Scientist: The target is CutA, a divalent-cation tolerance protein from Sphingomonas sp. Leaf33. Where does our nanobody sit on it?

Colleague: Along a helix and the loop that follows it, reaching across to neighbouring strands. All structures and outcomes here are computed, not measured, with each substitution's effect inferred from how a prediction rates the interface.

Scientist: Here is the target: MATIALVHVTFADAAEAERIGSTMIAERLAACVAIHPPCRSIYRWAGKVERGQEVPATFKTAGMRAERLRAAILRLHSFELPVIETVIAEVDAAVERWVGEAIS

And the starting nanobody, our first baseline: EVQLAESGGGLVEPGGSLRLSCAASGRSISKMRMGWGRQAPGKQRELVATIHRLVGTYYVDSVKGRFTISRDNAKNTVYLQMNSLKPEDTAVYYCNAVDTKGRRGGIESWGQGTQVTVSS

Backbone model:
């Protein structure tokens, strides 16, 4: 049974998502990134409920690379408190190999 | 808008150290994401170190273990301690600030830069 890591993060806008996303691929920290359509976000911050738009993205990488990917995203991220979530996912062995080769 | 002024650059031999300072004015940096970028001739500017109010400090791999970013909110100043300098670290170093609006990022500001040259 083969696994990879999915790293979920939202960005301020599409330009940030594209810039950071492409950088993570170029640095071989992730095999790919899916940049999703903008979503509405509703959240509590400093005692107020705030509303806005965010651009969700999902990176695929190896489990052993996920921490380095998260740190690199945080280095570049513009939010005061970026939320980055890592999920381990089962995949076919061929997918695990492709991911491993893309980040080697 | 925050104004950023870098200092501390210069010429240093390989293996040496320099400490860069970034004096901020106009606004408090206490809630901003601060950082240092660098631009070598013919290359794009890259953020090499950042310090976030809530999540800590981050470095590009090429400087990790050698560079340390810190901040003194009382003096409205950010520092970059650069140790074990290499010729590859030669660049103009820029202070960076992201002024947030609530949780999210906002206006980004850059200083005018200070030259660091690592040469024997």
């Amino acid at each position: 049974m083969a696994t990879i890591a999915l790293v979920h993060v939202t960005f301020a806008d599409a330009a940030e998502a594209e810039r950071i996303g492409s950088t993570m691929i170029a640095e071989r920290l992730a095999a790919c990134v899916a940049i999703h359509p903008p979503c509405r976000s509703i959240y509590r911050w400093a005692g107020k409920v705030e509303r806005g738009q965010e651009v969700p993205a999902t990176f695929k990488t190896a489990g052993m690379r996920a921490e380095r990917l998260r740190a690199a995203i945080l280095r570049l991220h513009s939010f005061e408190l970026p939320v980055i979530e890592t999920v381990i996912a089962e995949v076919d062995a061929a997918v695990e190999r492709w991911v491993g080769e893309a980040i080697s | 808008e925050v104004q950023l002024a870098e200092s501390g650059g210069g010429l240093v031999e390989p293996g040496g150290s320099l400490r860069l300072s970034c004096a901020a004015s106009g606004r408090s940096i206490s809630k901003m994401r601060m950082g240092w970028g660098r631009q070598a001739p013919g290359k794009q500017r890259e953020l090499v170190a950042t310090i976030h109010r809530l999540v800590g400090t981050y470095y590009v791999d090429s400087v990790k273990g050698r560079f340390t970013i810190s901040r003194d909110n009382a003096k409205n100043t950010v520092y970059l301690q650069m140790n074990s300098l290499k010729p590859e670290d030669t660049a103009v170093y820029y202070c960076n600030a992201v002024d947030t609006k609530g949780r999210r990022g906002g206006i980004e500001s850059w200083g005018q830069g200070t030259q660091v040259t690592v040469s024997s």

Numbering runs sequentially along each chain, without an antibody scheme. What about lysine in place of the binder's Arg33 in CDR1, with tryptophan in place of Thr50 in CDR2?

Colleague: Arg33 hydrogen-bonds to the target's backbone at Leu76 and His77. Thr50 rests against the target's Arg75 and bonds to its backbone. With both replaced, the modelled interface deteriorates sharply, and no reliable pose emerges. Lost hydrogen bonds or crowding by tryptophan could each be responsible.

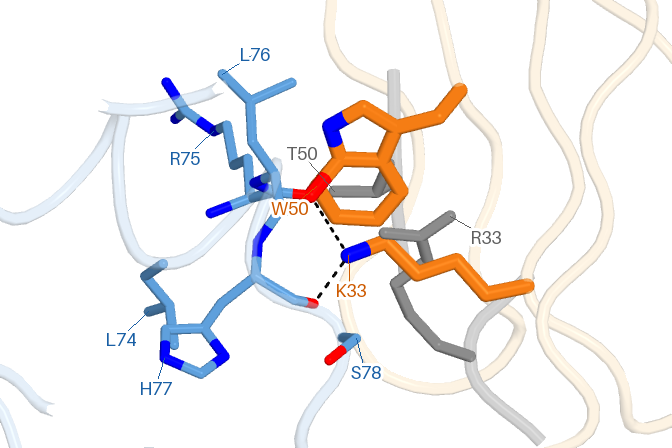
Lysine in place of Arg33 and tryptophan in place of Thr50 near target residues Leu74 to Ser78, with old side chains gray, new ones orange and the target's residues blue. In every panel, a dashed line is a polar contact in that particular model; the text counts only contacts that most of the models share.

Scientist: And leucine in place of both Tyr58 in CDR2 and Val98 in CDR3?

Colleague: Tyr58 lies against the target's Ala71, Leu74 and Arg75, while Val98 only grazes its Ser78. This design scores above the start and becomes the baseline. Leu58 keeps the Leu74 and Arg75 contacts, and Leu98 settles against Ser78. Better nonpolar fit may outweigh the loss of the hydrogen bonds from Arg33 and Thr50, though neither leucine can be credited alone.

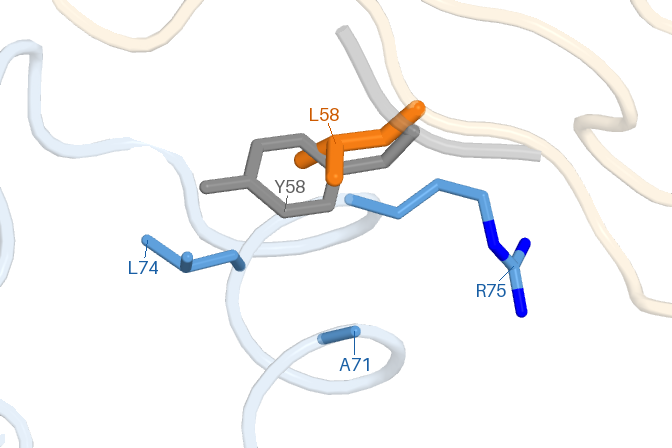
Leucine in place of Tyr58, with the target's Ala71, Leu74 and Arg75.

Scientist: What does aspartate in place of Leu54 do?

Colleague: That CDR2 leucine leans on the target's Trp45 and Glu80. The design falls far below the baseline, with no dependable placement on the target. Aspartate probably removes a nonpolar partner for the tryptophan and brings negative charge next to the glutamate.

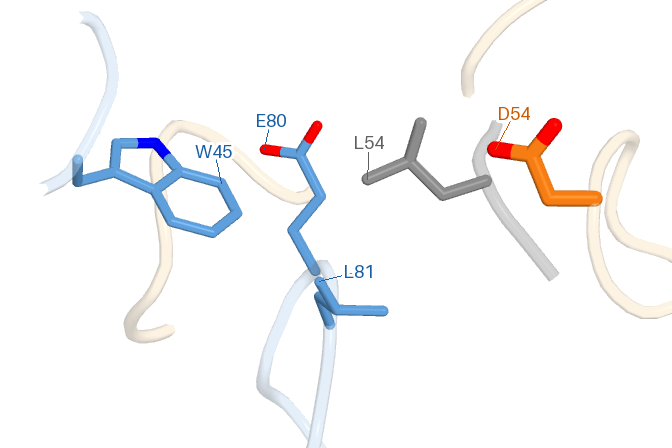
Aspartate in place of Leu54, with the target's Trp45, Glu80 and Leu81.

Scientist: Suppose we put glutamine in place of Thr50 and histidine in place of Arg104.

Colleague: Thr50 still touches the target's Arg75. Arg104, in CDR3, forms a salt bridge with Glu54, bonds to the backbone of Ala12 and Gln53, and contacts Phe79. The modelled interface deteriorates severely, leaving the pose uncertain. Histidine lacks arginine's reach and dependable charge, but glutamine may also fit poorly.

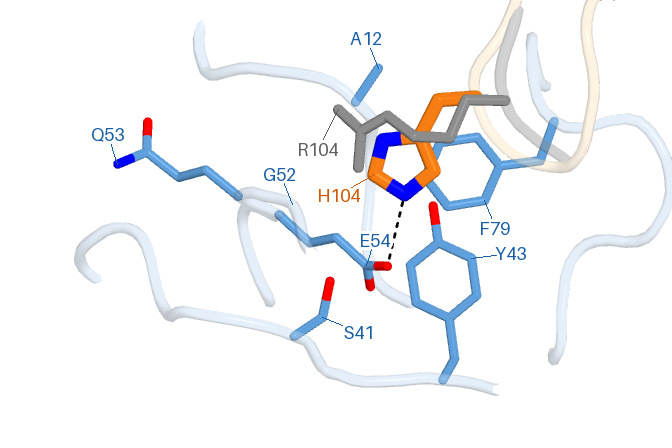
Histidine in place of Arg104, with target residues including Ala12, Gln53, Glu54 and Phe79.

Scientist: How about isoleucine in place of Tyr59?

Colleague: This CDR2 tyrosine only brushes the target's Arg75. The design scores below the baseline. Isoleucine makes no lasting contact with the target, and so small a change in contacts doesn't explain the decline.

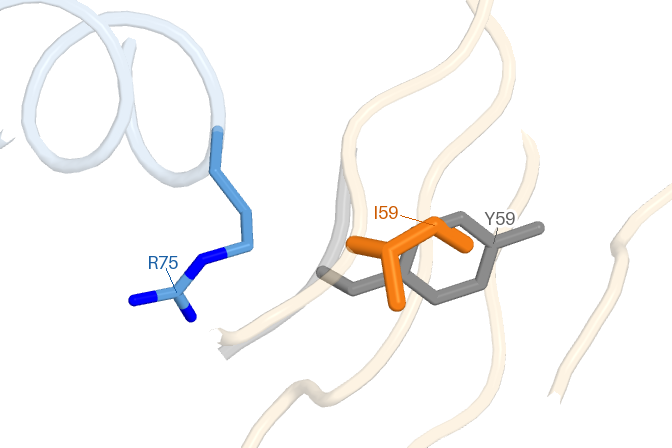
Isoleucine in place of Tyr59, with the target's Arg75.

Scientist: What happens with asparagine in place of Arg53 and phenylalanine in place of Leu58?

Colleague: Both are in CDR2, where Arg53 pairs its charge with the target's Glu80 and Leu58 sits against Leu74 and Arg75. Together they score well below the baseline, and the prediction cannot settle on a pose. Losing the salt bridge is a plausible cause, since the start accommodates an aromatic ring at 58, but the effects aren't separated.

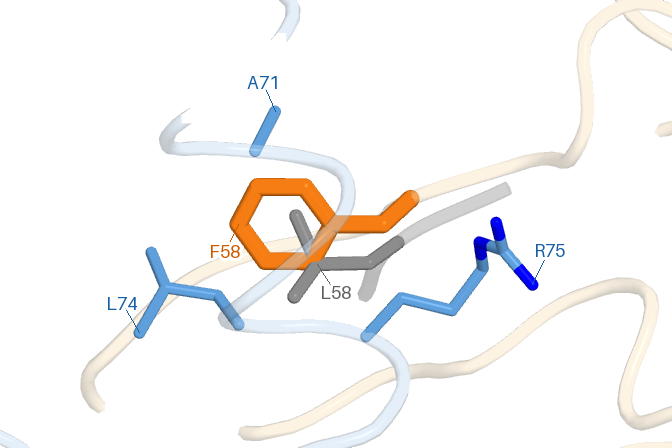
Phenylalanine in place of Leu58, with the target's Ala71, Leu74 and Arg75.

Scientist: In CDR3, what about isoleucine in place of Arg103?

Colleague: Arg103 lies along the target's Tyr43, Trp45 and Phe79, makes a salt bridge with Glu54, and shares a backbone hydrogen bond with Glu80. The modelled interface deteriorates. Isoleucine retains the aromatic contacts and backbone bond, but the salt bridge goes, as does the bond from the binder's Arg104 to Ala12. Packing alone seems insufficient here.

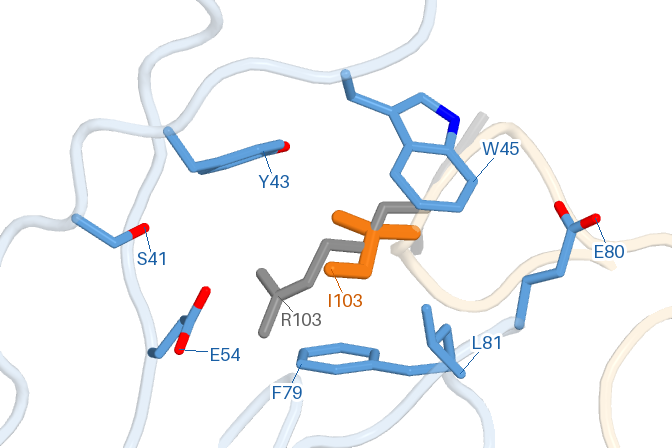
Isoleucine in place of Arg103, with target residues including Tyr43, Trp45, Glu54 and Phe79.

Scientist: And phenylalanine in place of Arg103?

Colleague: It replaces the same arginine, between the target's aromatic rings and Glu54, and also scores below the baseline. Phenylalanine keeps the ring contacts and backbone bond, and even reaches Leu81, but cannot pair with Glu54. Arginine probably suits this spot because it combines a long stem for packing with a charged tip.

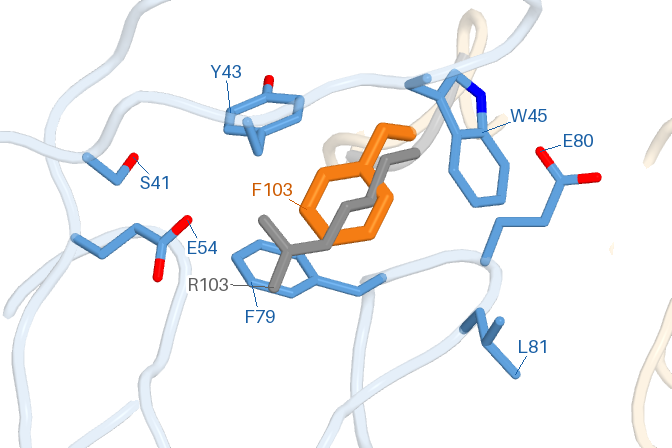
Phenylalanine in place of Arg103, with target residues including Tyr43, Trp45, Glu54, Phe79 and Leu81.

Scientist: Next door, what does alanine in place of Gly102 do?

Colleague: The glycine has only glancing contact with the target's Trp45 and Glu80. The modelled interface improves, and alanine joins the baseline. Its methyl group meets Trp45, and CDR3 rearranges its contacts. Thr100 now rests on Phe79 and Glu80, and Lys101 takes over the backbone bond to Glu80 from Arg103. Arg103 also leaves Trp45, and Arg104 releases Ala12. Alanine may both fill a small gap and restrain the loop.

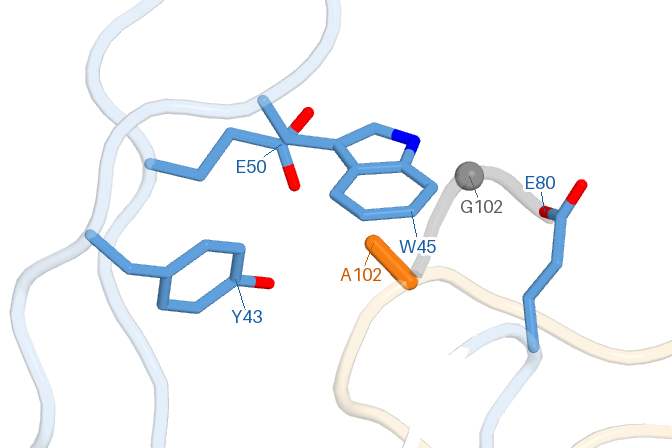
Alanine in place of Gly102, with the target's Tyr43, Trp45, Glu50 and Glu80.

Scientist: What about proline in place of Arg103?

Colleague: The arginine now hydrogen-bonds to the target's Thr10, contacts Tyr43 and Phe79, and retains its Glu54 salt bridge. The design scores far below the baseline. Proline touches Tyr43 and Trp45 and makes a backbone bond with Glu80, but loses Thr10 and Glu54. The binder's Lys101 lets go of Glu80 and Thr100 leaves Phe79, so a distorted loop may compound the missing charge.

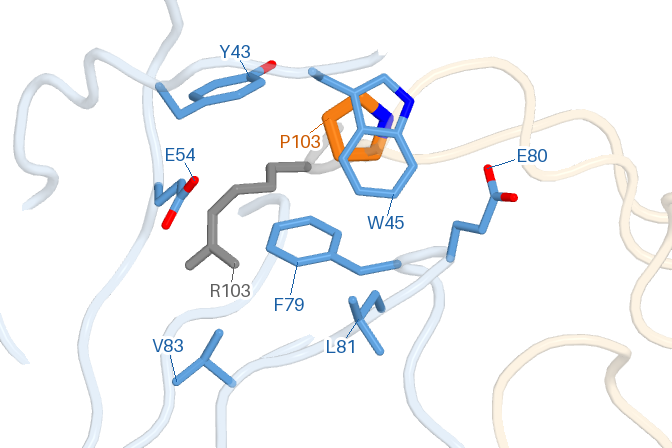
Proline in place of Arg103, with target residues including Tyr43, Trp45, Glu54 and Glu80.

Scientist: And tyrosine back in place of Leu58, together with lysine in place of Arg103?

Colleague: Leu58 covers the target's Leu74 and Arg75, while Arg103 links Thr10, Tyr43, Glu54 and Phe79. The modelled interface deteriorates greatly, and no trustworthy pose remains. Lysine keeps the charge but lacks arginine's flat, hydrogen-bonding head. That may matter, although the returning tyrosine could share the blame.

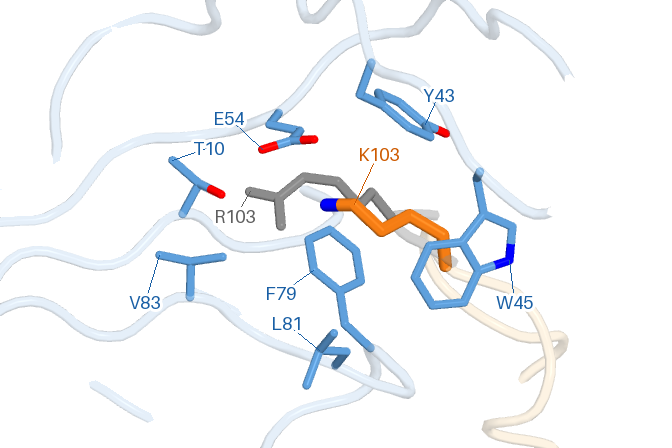
Lysine in place of Arg103, with target residues including Thr10, Tyr43, Glu54 and Phe79.

Scientist: How does tryptophan in place of Leu98 fare?

Colleague: Leu98 nestles against the target's Ser78. This design lands far below the baseline. Tryptophan keeps that contact and adds a hydrogen bond to the serine's backbone, yet the binder's Leu54 loses Trp45, and Thr100 loses its packing against Phe79 and Glu80. The large ring probably displaces its neighbours, costing more than the new bonds repay.

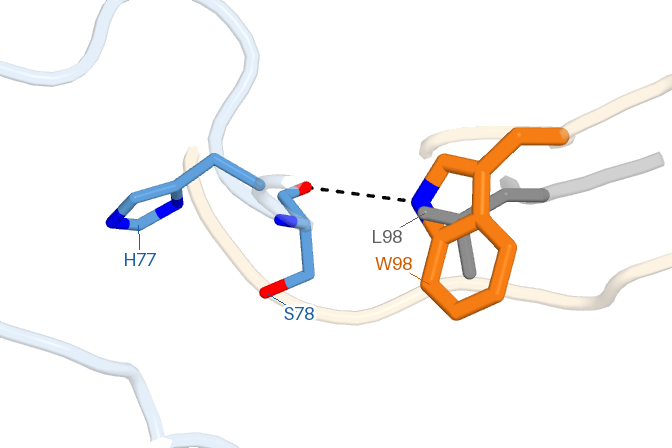
Tryptophan in place of Leu98, with the target's His77 and Ser78.

Scientist: What about asparagine in place of Leu54, with tryptophan in place of Gly105?

Colleague: Leu54 contacts the target's Trp45 and Glu80, and Gly105, in CDR3, skims Ala12 and Ser78. The modelled interface deteriorates markedly. Tryptophan rests on Ala12, but asparagine loses Trp45 and scarcely reaches Glu80. The binder's His52 and Val55 also slip off Arg75 and Leu74, respectively. As with aspartate, position 54 may miss its nonpolar side chain, though tryptophan's bulk could contribute.

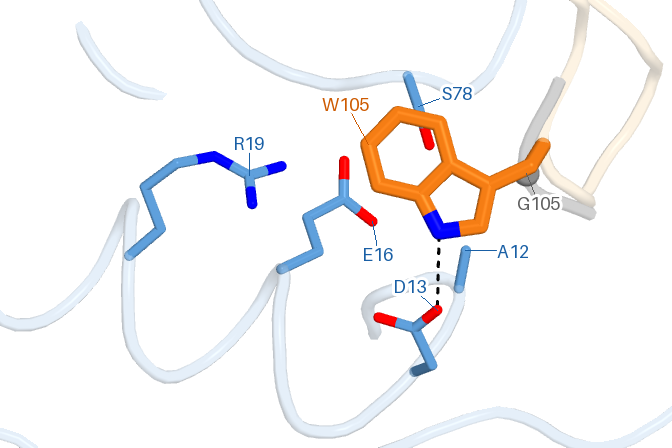
Tryptophan in place of Gly105, with target residues including Ala12, Asp13 and Ser78.

Scientist: And arginine in place of His52, with serine in place of Gly105?

Colleague: His52, in CDR2, leans against the target's Arg75, and Gly105 hardly meets Ala12 and Ser78. The pair scores above the baseline and is carried forward. Arg52 hydrogen-bonds to the backbone of Leu74, His77 and Phe79 and lies against Glu80, while Ser105 bonds to Asp13. The binder's Arg33 regains its backbone bonds, and Leu54 reaches Leu81. Carbonyls exposed at a helix end suit arginine well, but either substitution could be helping.

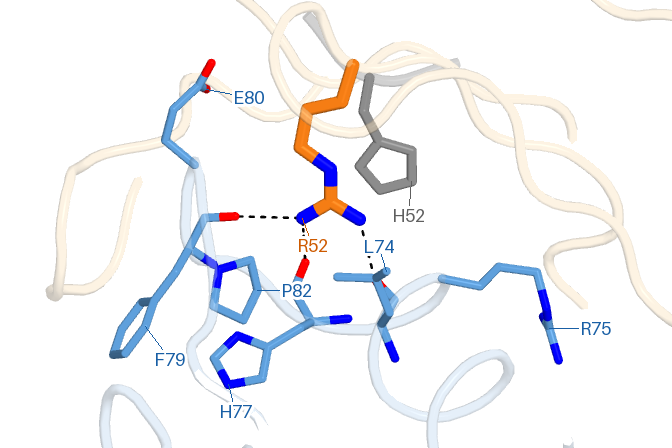
Arginine in place of His52, with target residues including Leu74, His77, Phe79 and Glu80.

Scientist: What does leucine in place of Arg33 do?

Colleague: Arg33 is again bonded to the target's backbone at Leu76 and His77. The design drops far below the baseline. Leucine, whose side chain cannot hydrogen-bond, only grazes His77, Ser78 and Phe79. CDR3 suffers too: Thr100 loses its bond to Glu80, Ser105 its bond to Asp13, and Ala102 its contact with Tyr43. Arg33 may therefore help position the whole binder.

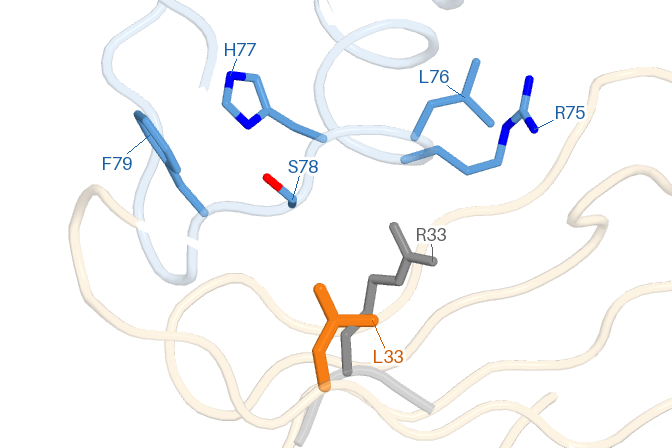
Leucine in place of Arg33, with target residues Arg75 to Phe79.

Scientist: What if histidine returns in place of Arg52, and glycine in place of Ala102?

Colleague: Arg52 grips the target's backbone at Leu74, His77 and Phe79, and Ala102 touches Tyr43 and Trp45. The modelled interface deteriorates steeply. Histidine merely rests on Arg75, and glycine trades the aromatic contacts for backbone bonding to Glu80. The binder's Arg33 shifts its bonding to Arg75, and Thr100 leaves Phe79. Ser105 remains, so it apparently cannot sustain the gains alone.

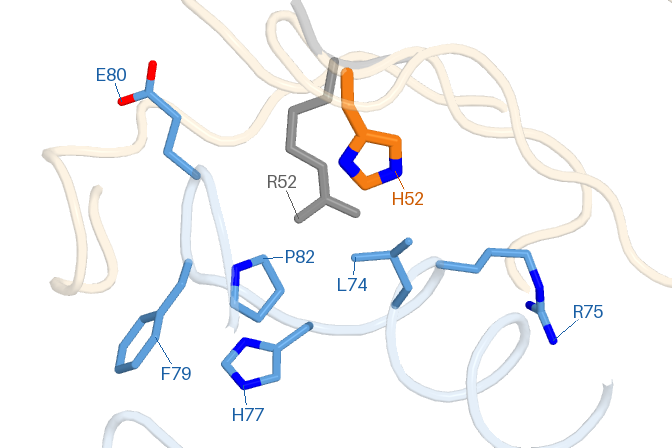
Histidine in place of Arg52, with target residues including Leu74, Arg75, His77 and Phe79.

Scientist: Which design comes out best overall?

Colleague: The one carrying Arg52, Leu58, Leu98, Ala102 and Ser105. It scores far above the start, and its interface is predicted with confidence, though real binding is unknown.

Its sequence is: EVQLAESGGGLVEPGGSLRLSCAASGRSISKMRMGWGRQAPGKQRELVATIRRLVGTLYVDSVKGRFTISRDNAKNTVYLQMNSLKPEDTAVYYCNALDTKARRSGIESWGQGTQVTVSS

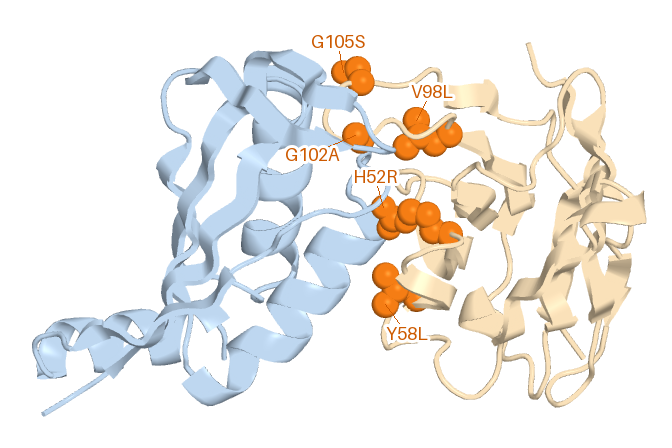
The whole final complex, with the target pale blue, the binder pale orange and side chains that differ from the start as orange spheres.

Scientist: So what does this target want from a binder?

Colleague: The predictions favor long hydrogen-bond donors, the binder's Arg33 and Arg52, facing the target's backbone from Leu74 to Phe79. They also favor arginine at 103, lying against the target's Tyr43 and Phe79 while pairing with Glu54. Around these, modest nonpolar side chains suit the surface: Leu54 and Ala102 at the target's Trp45, Leu58 on the helix and Leu98 at Ser78. Ser105 adds a bond to Asp13, though its own benefit is not isolated.

The predictions argue against short polar or acidic residues at 54, uncharged residues at 103, leucine at 33, isoleucine at 59 and tryptophan at 98. Replacing Thr50, Arg53 or Arg104 looks risky too, but that evidence comes only from paired substitutions.